Interviewer: The target is an HTH marR-type domain-containing protein from unclassified Candidatus Micrarchaeota: MDNLRPLLKLKACRSILALKDVTQEWYISKLAGQSEATYVFTTCLVRKLQNLGLVECKPKGRAKIVKLTEKGMSLANSLEDMVKLTKLSANP

The starting nanobody, numbered sequentially like the target, is: QVQLQESGGGLVQPGGSLRLSCAASGSIFDYILVGWYRQPPGKQREWVATISVLGRTDYADSVKGRFAISRDNAKNTVYLQMNDLKPEDTAVYYCNALMLLEESWGQGTQVTVSS

Predicted starting complex, target first:
């Protein structure tokens, strides 16, 4: 797993930042698309995030909707602050 | 994983103050979010305060204005200054350090506010 760690961090960051948009219903395949990841990879990632208390999953019909917890939102806000700093330096 | 050691808990009268410390075995800069949680008797663990790697602080409404989180990067230590303590602040207080996909918990320190 160590040689996959940078990729997992990138996809985790993208997923957490995407989940800040609470106007969207984030079922797994939609989150995978936004994070540029496979469905299987995203399913495993969501389970890890849930175990850390960063997300929760709510059933809706046959799908599961992924949402940030309070802990997850605190992390997402901190990540957004860091991304804004890098965007100012890198994005003309 | 970093090892976290809390200290500074104890018995205090209502209106009193305590300062909790959370010492880390490695660089606290490796962590996105460091914070304090508490578990009151017979209740679930609840969030108290967090400080980010960039210095953003956030507090639960029940402690806002009374508690202050800070860090000393040279000592790899995060502090929780608790002022105007109330009986409802009685709990085991836990330090938590969060990387994106990993977290570490301390063992906890007891705070008891009683007349």
């Amino acid at each position: 797993m160590d040689n996959l760690r940078p990729l997992l961090k990138l996809k985790a960051c993208r997923s957490i930042l995407a989940l800040k948009d609470v106007t969207q219903e984030w079922y797994i395949s939609k989150l995978a698309g936004q994070s540029e990841a496979t469905y299987v990879f995203t399913t495993c990632l969501v389970r890890k995030l849930q175990n850390l208390g960063l997300v929760e999953c709510k059933p809706k019909g046959r799908a599961k909707i992924v949402k940030l917890t309070e802990k997850g939102m605190s992390l997402a806000n901190s990540l957004e602050d860091m991304v804004k700093l890098t965007k100012l330096s890198a994005n003309p | 994983q970093v090892q976290l050691q809390e200290s500074g808990g104890g018995l205090v009268q209502p209106g009193g103050s305590l300062r909790l410390s959370c010492a880390a075995s490695g660089s606290i800069f490796d962590y996105i979010l460091v914070g304090w949680y508490r578990q009151p008797p017979g209740k679930q663990r609840e969030w108290v305060a967090t400080i980010s790697v960039l210095g953003r602080t956030d507090y639960a409404d029940s402690v806002k204005g009374r508690f202050a989180i800070s860090r000393d990067n040279a000592k790899n230590t995060v502090y929780l200054q608790m002022n105007d303590l109330k009986p409802e602040d009685t709990a085991v207080y836990y330090c938590n350090a969060l990387m994106l996909l990993e977290e570490s918990w301390g063992q906890g320190t007891q705070v008891t506010v009683s007349s």

Designer: All structures and binding outcomes here are computed predictions, and none has been measured.

Interviewer: Say whether I32M+E103W in the binder raises binding.

Designer: It doesn't; predicted binding falls sharply. Beforehand, I32 rests on target L75, while E103 touches target L52 and forms a salt bridge with K71. Tryptophan cannot keep that charge pair, but no reliable pose emerges, and either replacement could be responsible.

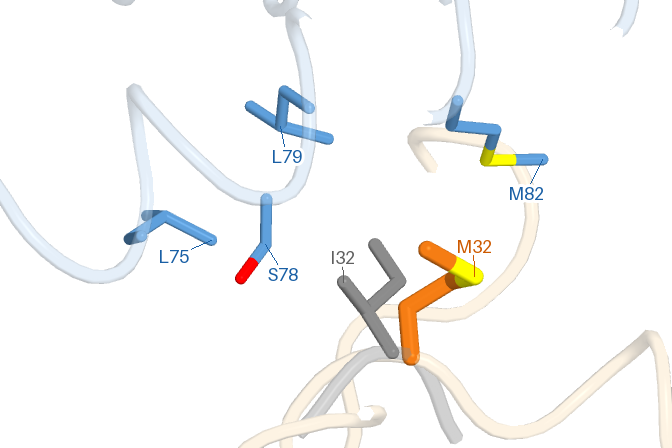
I32M beside target L75, S78, L79 and M82, with the old side chain gray, the new orange and target residues blue. Here and below, any dashes link polar atoms that lie close in one sampled model; the text follows the consensus of the predictions, so the two can differ.

Interviewer: How does M99R affect recognition of the target?

Designer: Predicted recognition improves, so M99R enters the working design. Neither side chain at this CDR3 position makes a consistent contact with the target, so the contacts don't explain the gain.

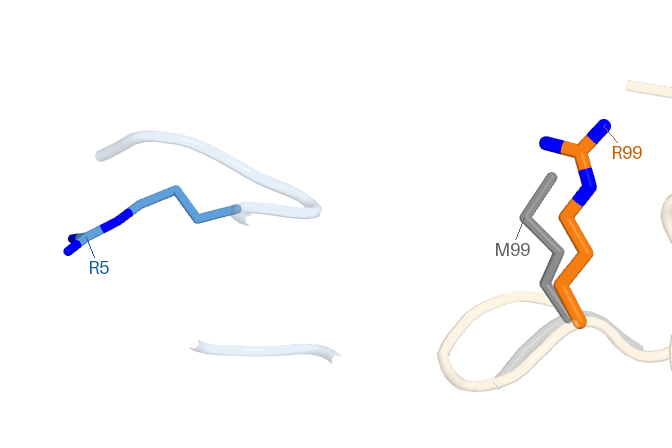
M99R with target R5.

Interviewer: Is the I32Y variant worth synthesizing for tighter binding?

Designer: No, it is predicted to bind worse. This CDR1 tyrosine keeps target L75, reaches L79 and makes a backbone hydrogen bond to S78. Those added contacts leave the decline unexplained.

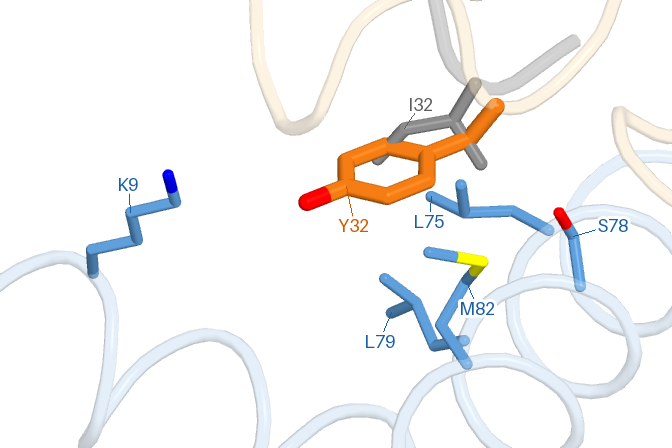
I32Y with target K9, L75, S78, L79 and M82.

Interviewer: Does L33V make this a better binder?

Designer: Yes, by prediction, and it joins the working design. The smaller CDR1 side chain keeps target L75 but gives up S74, as does binder D58. Meanwhile, binder T50 settles against target S74, and binder L98 against target L54 and K71. Trimming the side chain may let its neighbours fit closer.

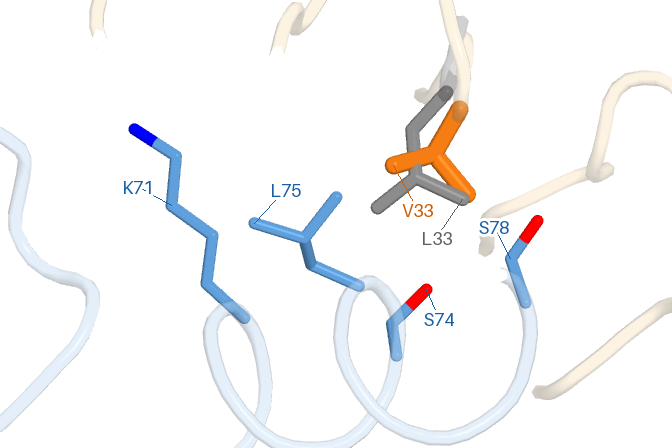
L33V with target K71, S74, L75 and S78.

Interviewer: True or false: relative to the working design, N96D would favor binding.

Designer: False; modelled binding is about the same, so N96 stays. Asparagine only grazes target K71, whereas aspartate forms a salt bridge with it. Binder V33 loses target L75, however, which may offset that.

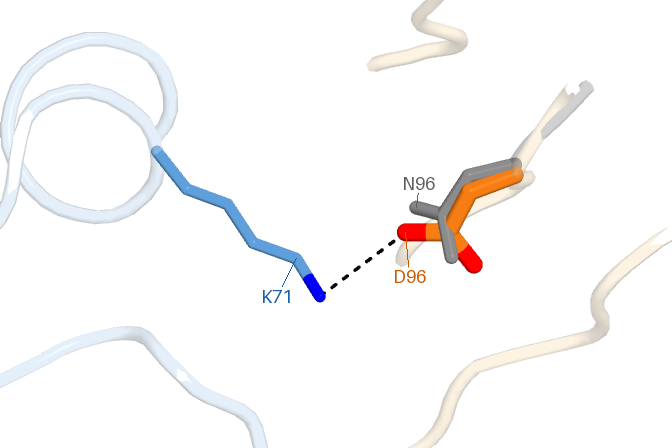
N96D with target K71.

Interviewer: Say whether I32Y+S52G raises binding.

Designer: It doesn't; computed binding drops greatly. Tyrosine loses isoleucine's contacts with target L75 and S78, and binder L100 leaves target L79. Glycine, like serine before it, only brushes target S78. This trial cannot separate the replacements' effects.

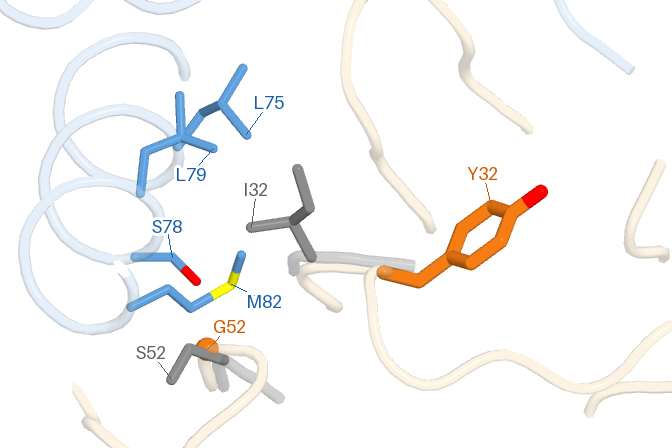
I32Y+S52G with target L75, S78, L79 and M82.

Interviewer: Help me understand how I32Y alone affects recognition, now that the binder carries V33.

Designer: Predicted recognition suffers badly. Isoleucine lies against target L75, its backbone hydrogen-bonded to S78, while the tyrosine variant has no dependable pose to interpret.

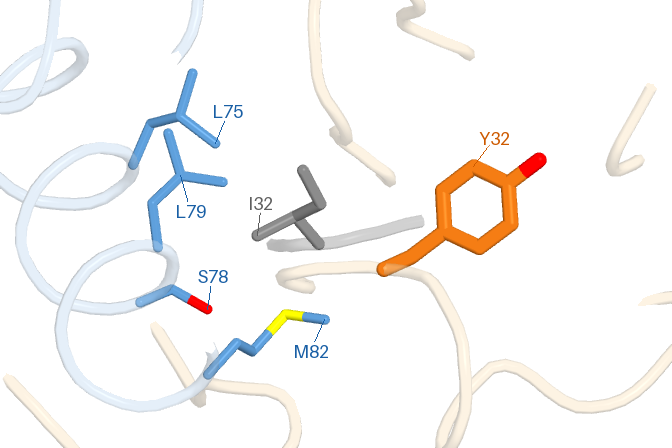
I32Y with target L75, S78, L79 and M82.

Interviewer: Is I32F worth synthesizing?

Designer: Probably not; predicted binding looks unchanged, and I32 stays. Phenylalanine preserves the contacts with target L75 and S78 and extends to L79 and M82. An aromatic ring apparently fits this nonpolar patch, though without a net benefit.

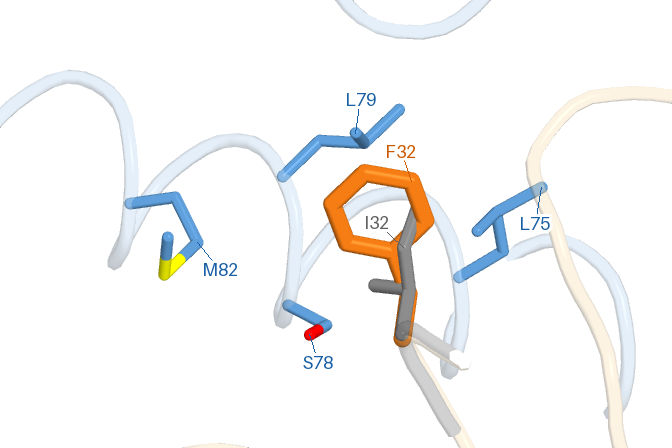
I32F with target L75, S78, L79 and M82.

Interviewer: Does T50S+L100Q make a better binder?

Designer: No, a worse one is predicted. Serine loses threonine's hydrogen bond and packing with target S74. Glutamine trades leucine's seat among target K9, A12, C13 and L79 for hydrogen bonds to the backbone of R5, P6, L7 and K9. The pose shifts, and binder I32 and V33 leave target L75. Polar bonds may compensate poorly for lost packing, though either replacement could contribute.

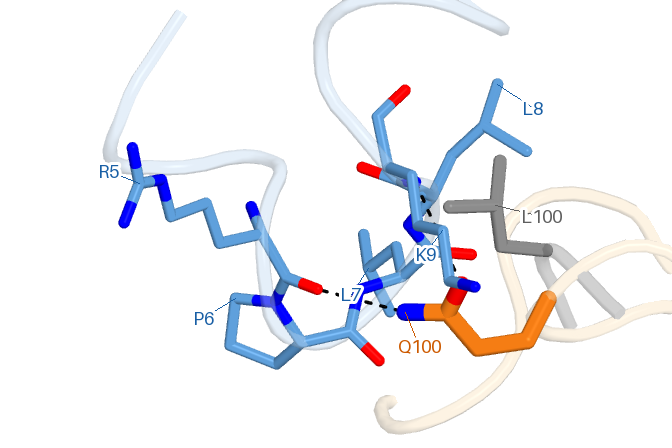
L100Q with target R5 through K9, the old binder overlaid on the new pose.

Interviewer: True or false: L54Y in the binder would favor binding.

Designer: False; it is expected to disfavor it. This CDR2 leucine lies across target D81, M82 and L85. Tyrosine keeps M82 and L85 but loses D81, suggesting that a flat ring follows this helix less well.

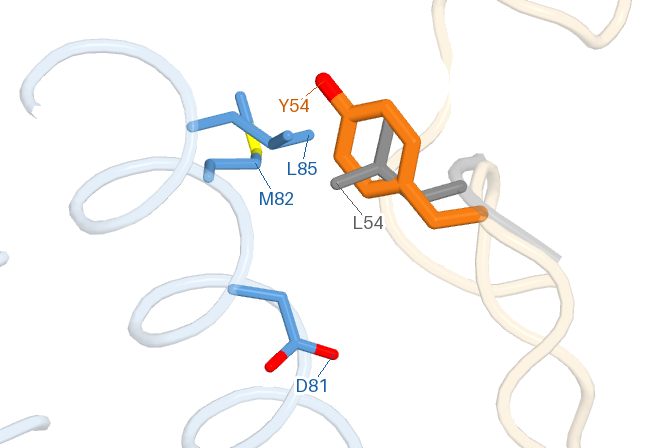
Binder L54Y with target D81, M82 and L85.

Interviewer: Say whether L54V raises binding.

Designer: It doesn't; it lowers predicted binding. Valine retains only target L85, probably being too short to reach D81 and M82.

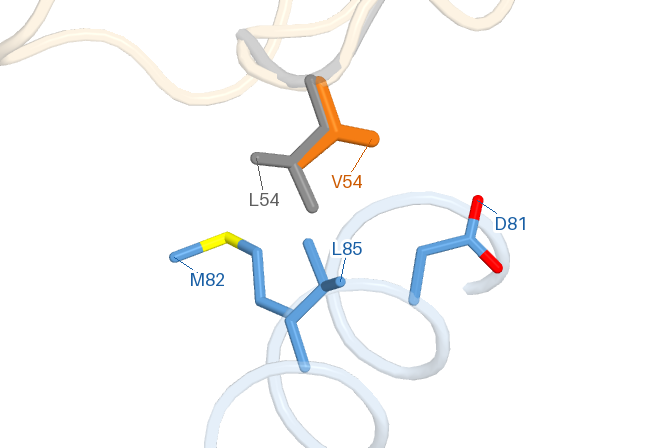
Binder L54V with target D81, M82 and L85.

Interviewer: What does L100A do to recognition?

Designer: Modelled recognition suffers greatly, and no convincing pose remains. Alanine's methyl group presumably cannot fill the space that this CDR3 leucine occupies among target K9, A12, C13 and L79.

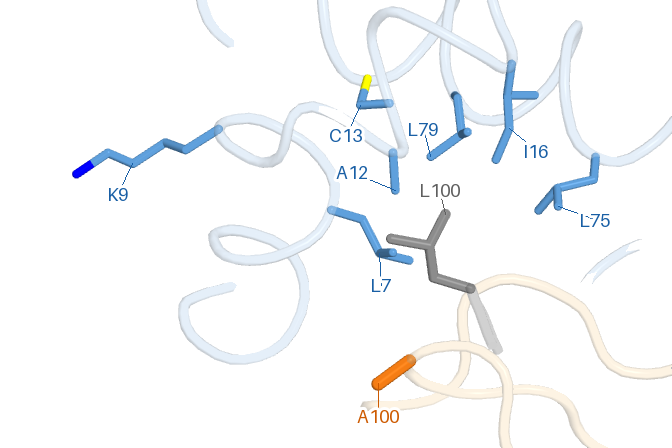
L100A with target K9, A12, C13, I16 and L79.

Interviewer: Would S52A+L54W be worth making for tighter binding?

Designer: No, weaker binding is expected. Alanine, like serine, just skims target S78. Tryptophan keeps target M82 and gains S78 but loses D81 and L85. That suggests another shape mismatch, although the trial doesn't isolate it.

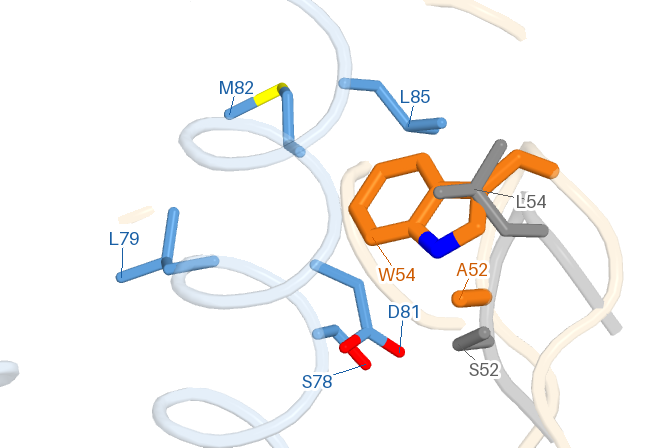
S52A+L54W with target S78, L79, D81, M82 and L85.

Interviewer: Does N96Y improve the binder?

Designer: No, it is predicted to be far worse. Asparagine sits at the fringe of target K71. A bulky ring might crowd that spot, but there is no trustworthy pose to confirm it.

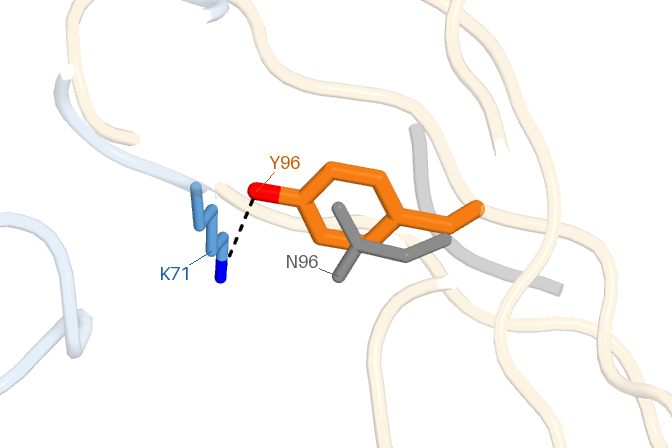
N96Y with target K71.

Interviewer: True or false: S52N would favor binding.

Designer: False; computed binding is essentially unaffected, so S52 stays. Where serine hardly meets target S78, asparagine hydrogen-bonds to both S78 and D81. Binder L98 loses target L54, though, and the new bonds may merely replace bonds to water.

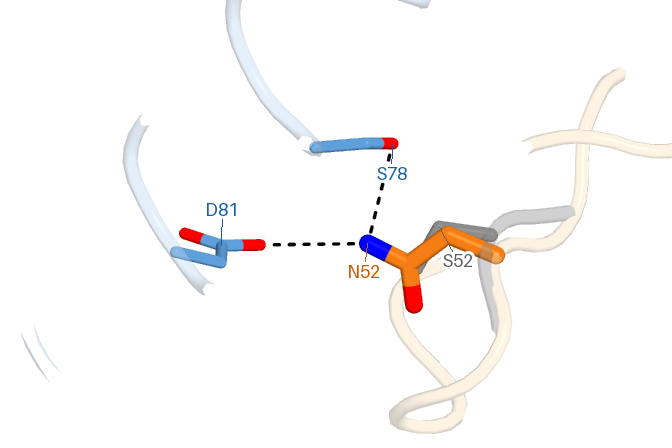
S52N with target S78 and D81.

Interviewer: Say whether I32Y+V53I raises binding.

Designer: It doesn't; predicted binding falls steeply. Beforehand, I32 engages target L75 and S78, and V53 grazes target S78 and M82. Afterwards, the binder cannot be placed reliably. I32Y alone does the same, so the effect of V53I is unclear.

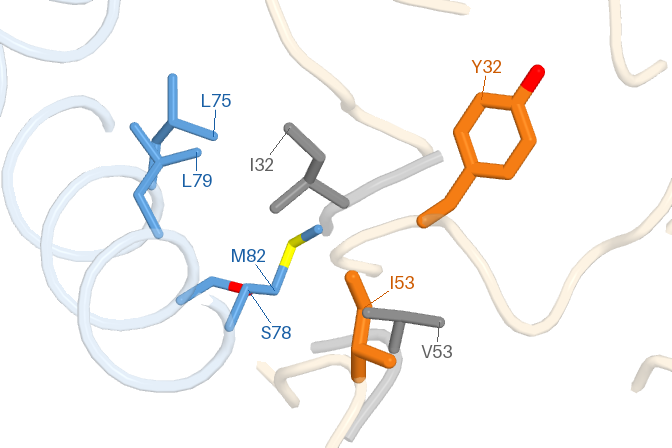
I32Y+V53I with target L75, S78, L79 and M82.

Interviewer: How does recognition respond to V33Q?

Designer: It is predicted to suffer. Glutamine keeps valine's contact with target L75 and adds hydrogen bonds to S74 and S78. However, binder T50 and L98 lose the packing they gained with valine, which again suggests that a longer side chain holds its neighbours away.

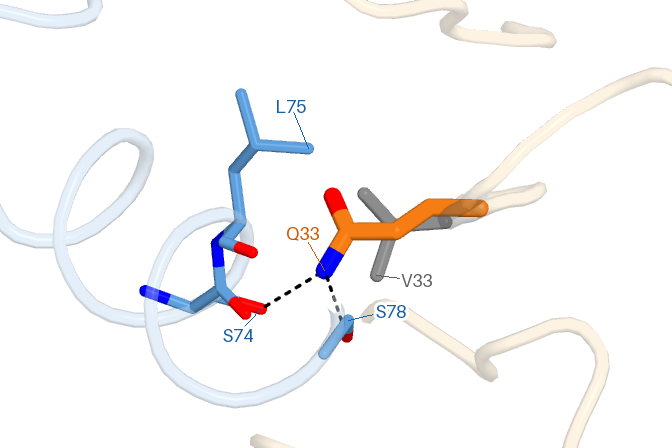
V33Q with target S74, L75 and S78.

Interviewer: Is L100G worth synthesizing?

Designer: No, it is expected to bind far worse, with no credible pose. Glycine offers no side chain to target K9, A12, C13 and L79, and may also loosen the loop.

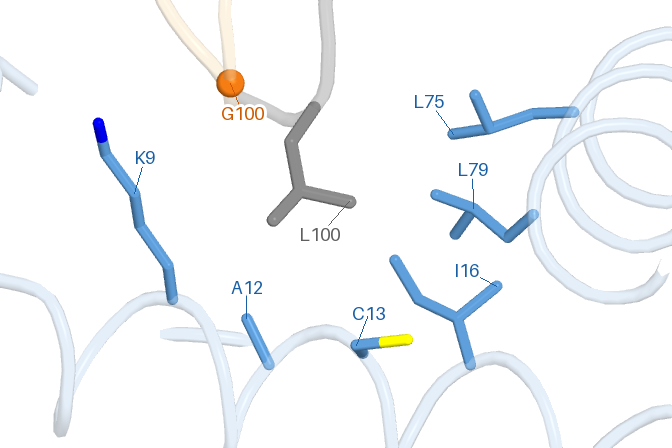
L100G with target K9, A12, C13, I16 and L79.

Interviewer: Does F29S+I32Y make a better binder?

Designer: Yes, by prediction, and both enter the working design. Tyrosine keeps target L75 and the backbone bond to S78 while adding L79. Binder V33, S52 and V53 gain packing against target S74, S78 and M82 respectively, although binder T50 loses its hydrogen bond and binder L101 leaves target L8. Neither F29 nor S29 holds a lasting target contact. Since I32Y alone fares poorly, F29S may help CDR1 accommodate the tyrosine, but its effect by itself is unknown.

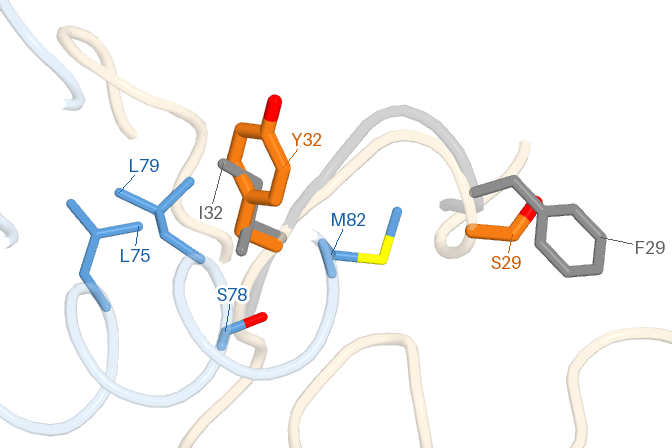
F29S+I32Y with target L75, S78, L79 and M82.

Interviewer: Which design is best overall?

Designer: The one carrying F29S+I32Y+L33V+M99R, which has a confidently modelled interface and is predicted to bind far better than the start: QVQLQESGGGLVQPGGSLRLSCAASGSISDYYVVGWYRQPPGKQREWVATISVLGRTDYADSVKGRFAISRDNAKNTVYLQMNDLKPEDTAVYYCNALRLLEESWGQGTQVTVSS

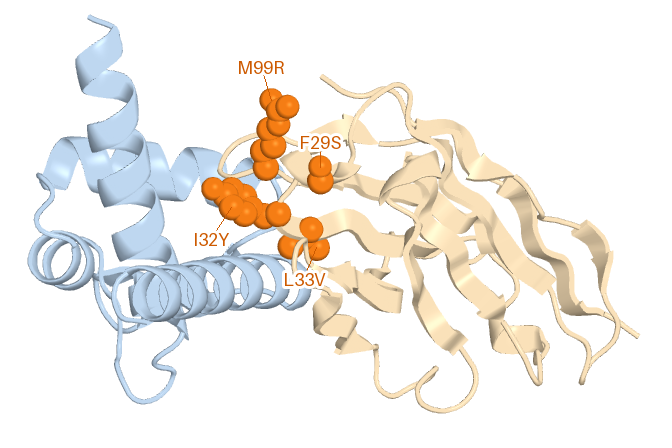
The whole final complex, with the target pale blue, the binder pale orange and side chains that differ from the start as orange spheres.

Interviewer: What does this target want from a binder?

Designer: The predictions favor closely fitted, largely nonpolar packing against its helices. In CDR3, they favor L100 among target K9, A12, C13, I16 and L79. Nearby, binder L98 covers target L54, K71 and L75, and binder E103 pairs with target K71, though neither is varied alone. In CDR2, they favor leucine at 54, spanning target D81, M82 and L85. In CDR1, they favor compact V33 against target S74 and L75. Binder position 32 accepts isoleucine or phenylalanine on target L75, with tyrosine favored only alongside S29. Positions without steady contacts can matter too, as R99 suggests.

The predictions argue against shrinking binder L100, shortening binder L54 or making it aromatic, lengthening V33, and placing tyrosine at 96. They also give little reason to chase extra hydrogen bonds or salt bridges, since those added at binder positions 33, 52 and 96 bring no predicted gain.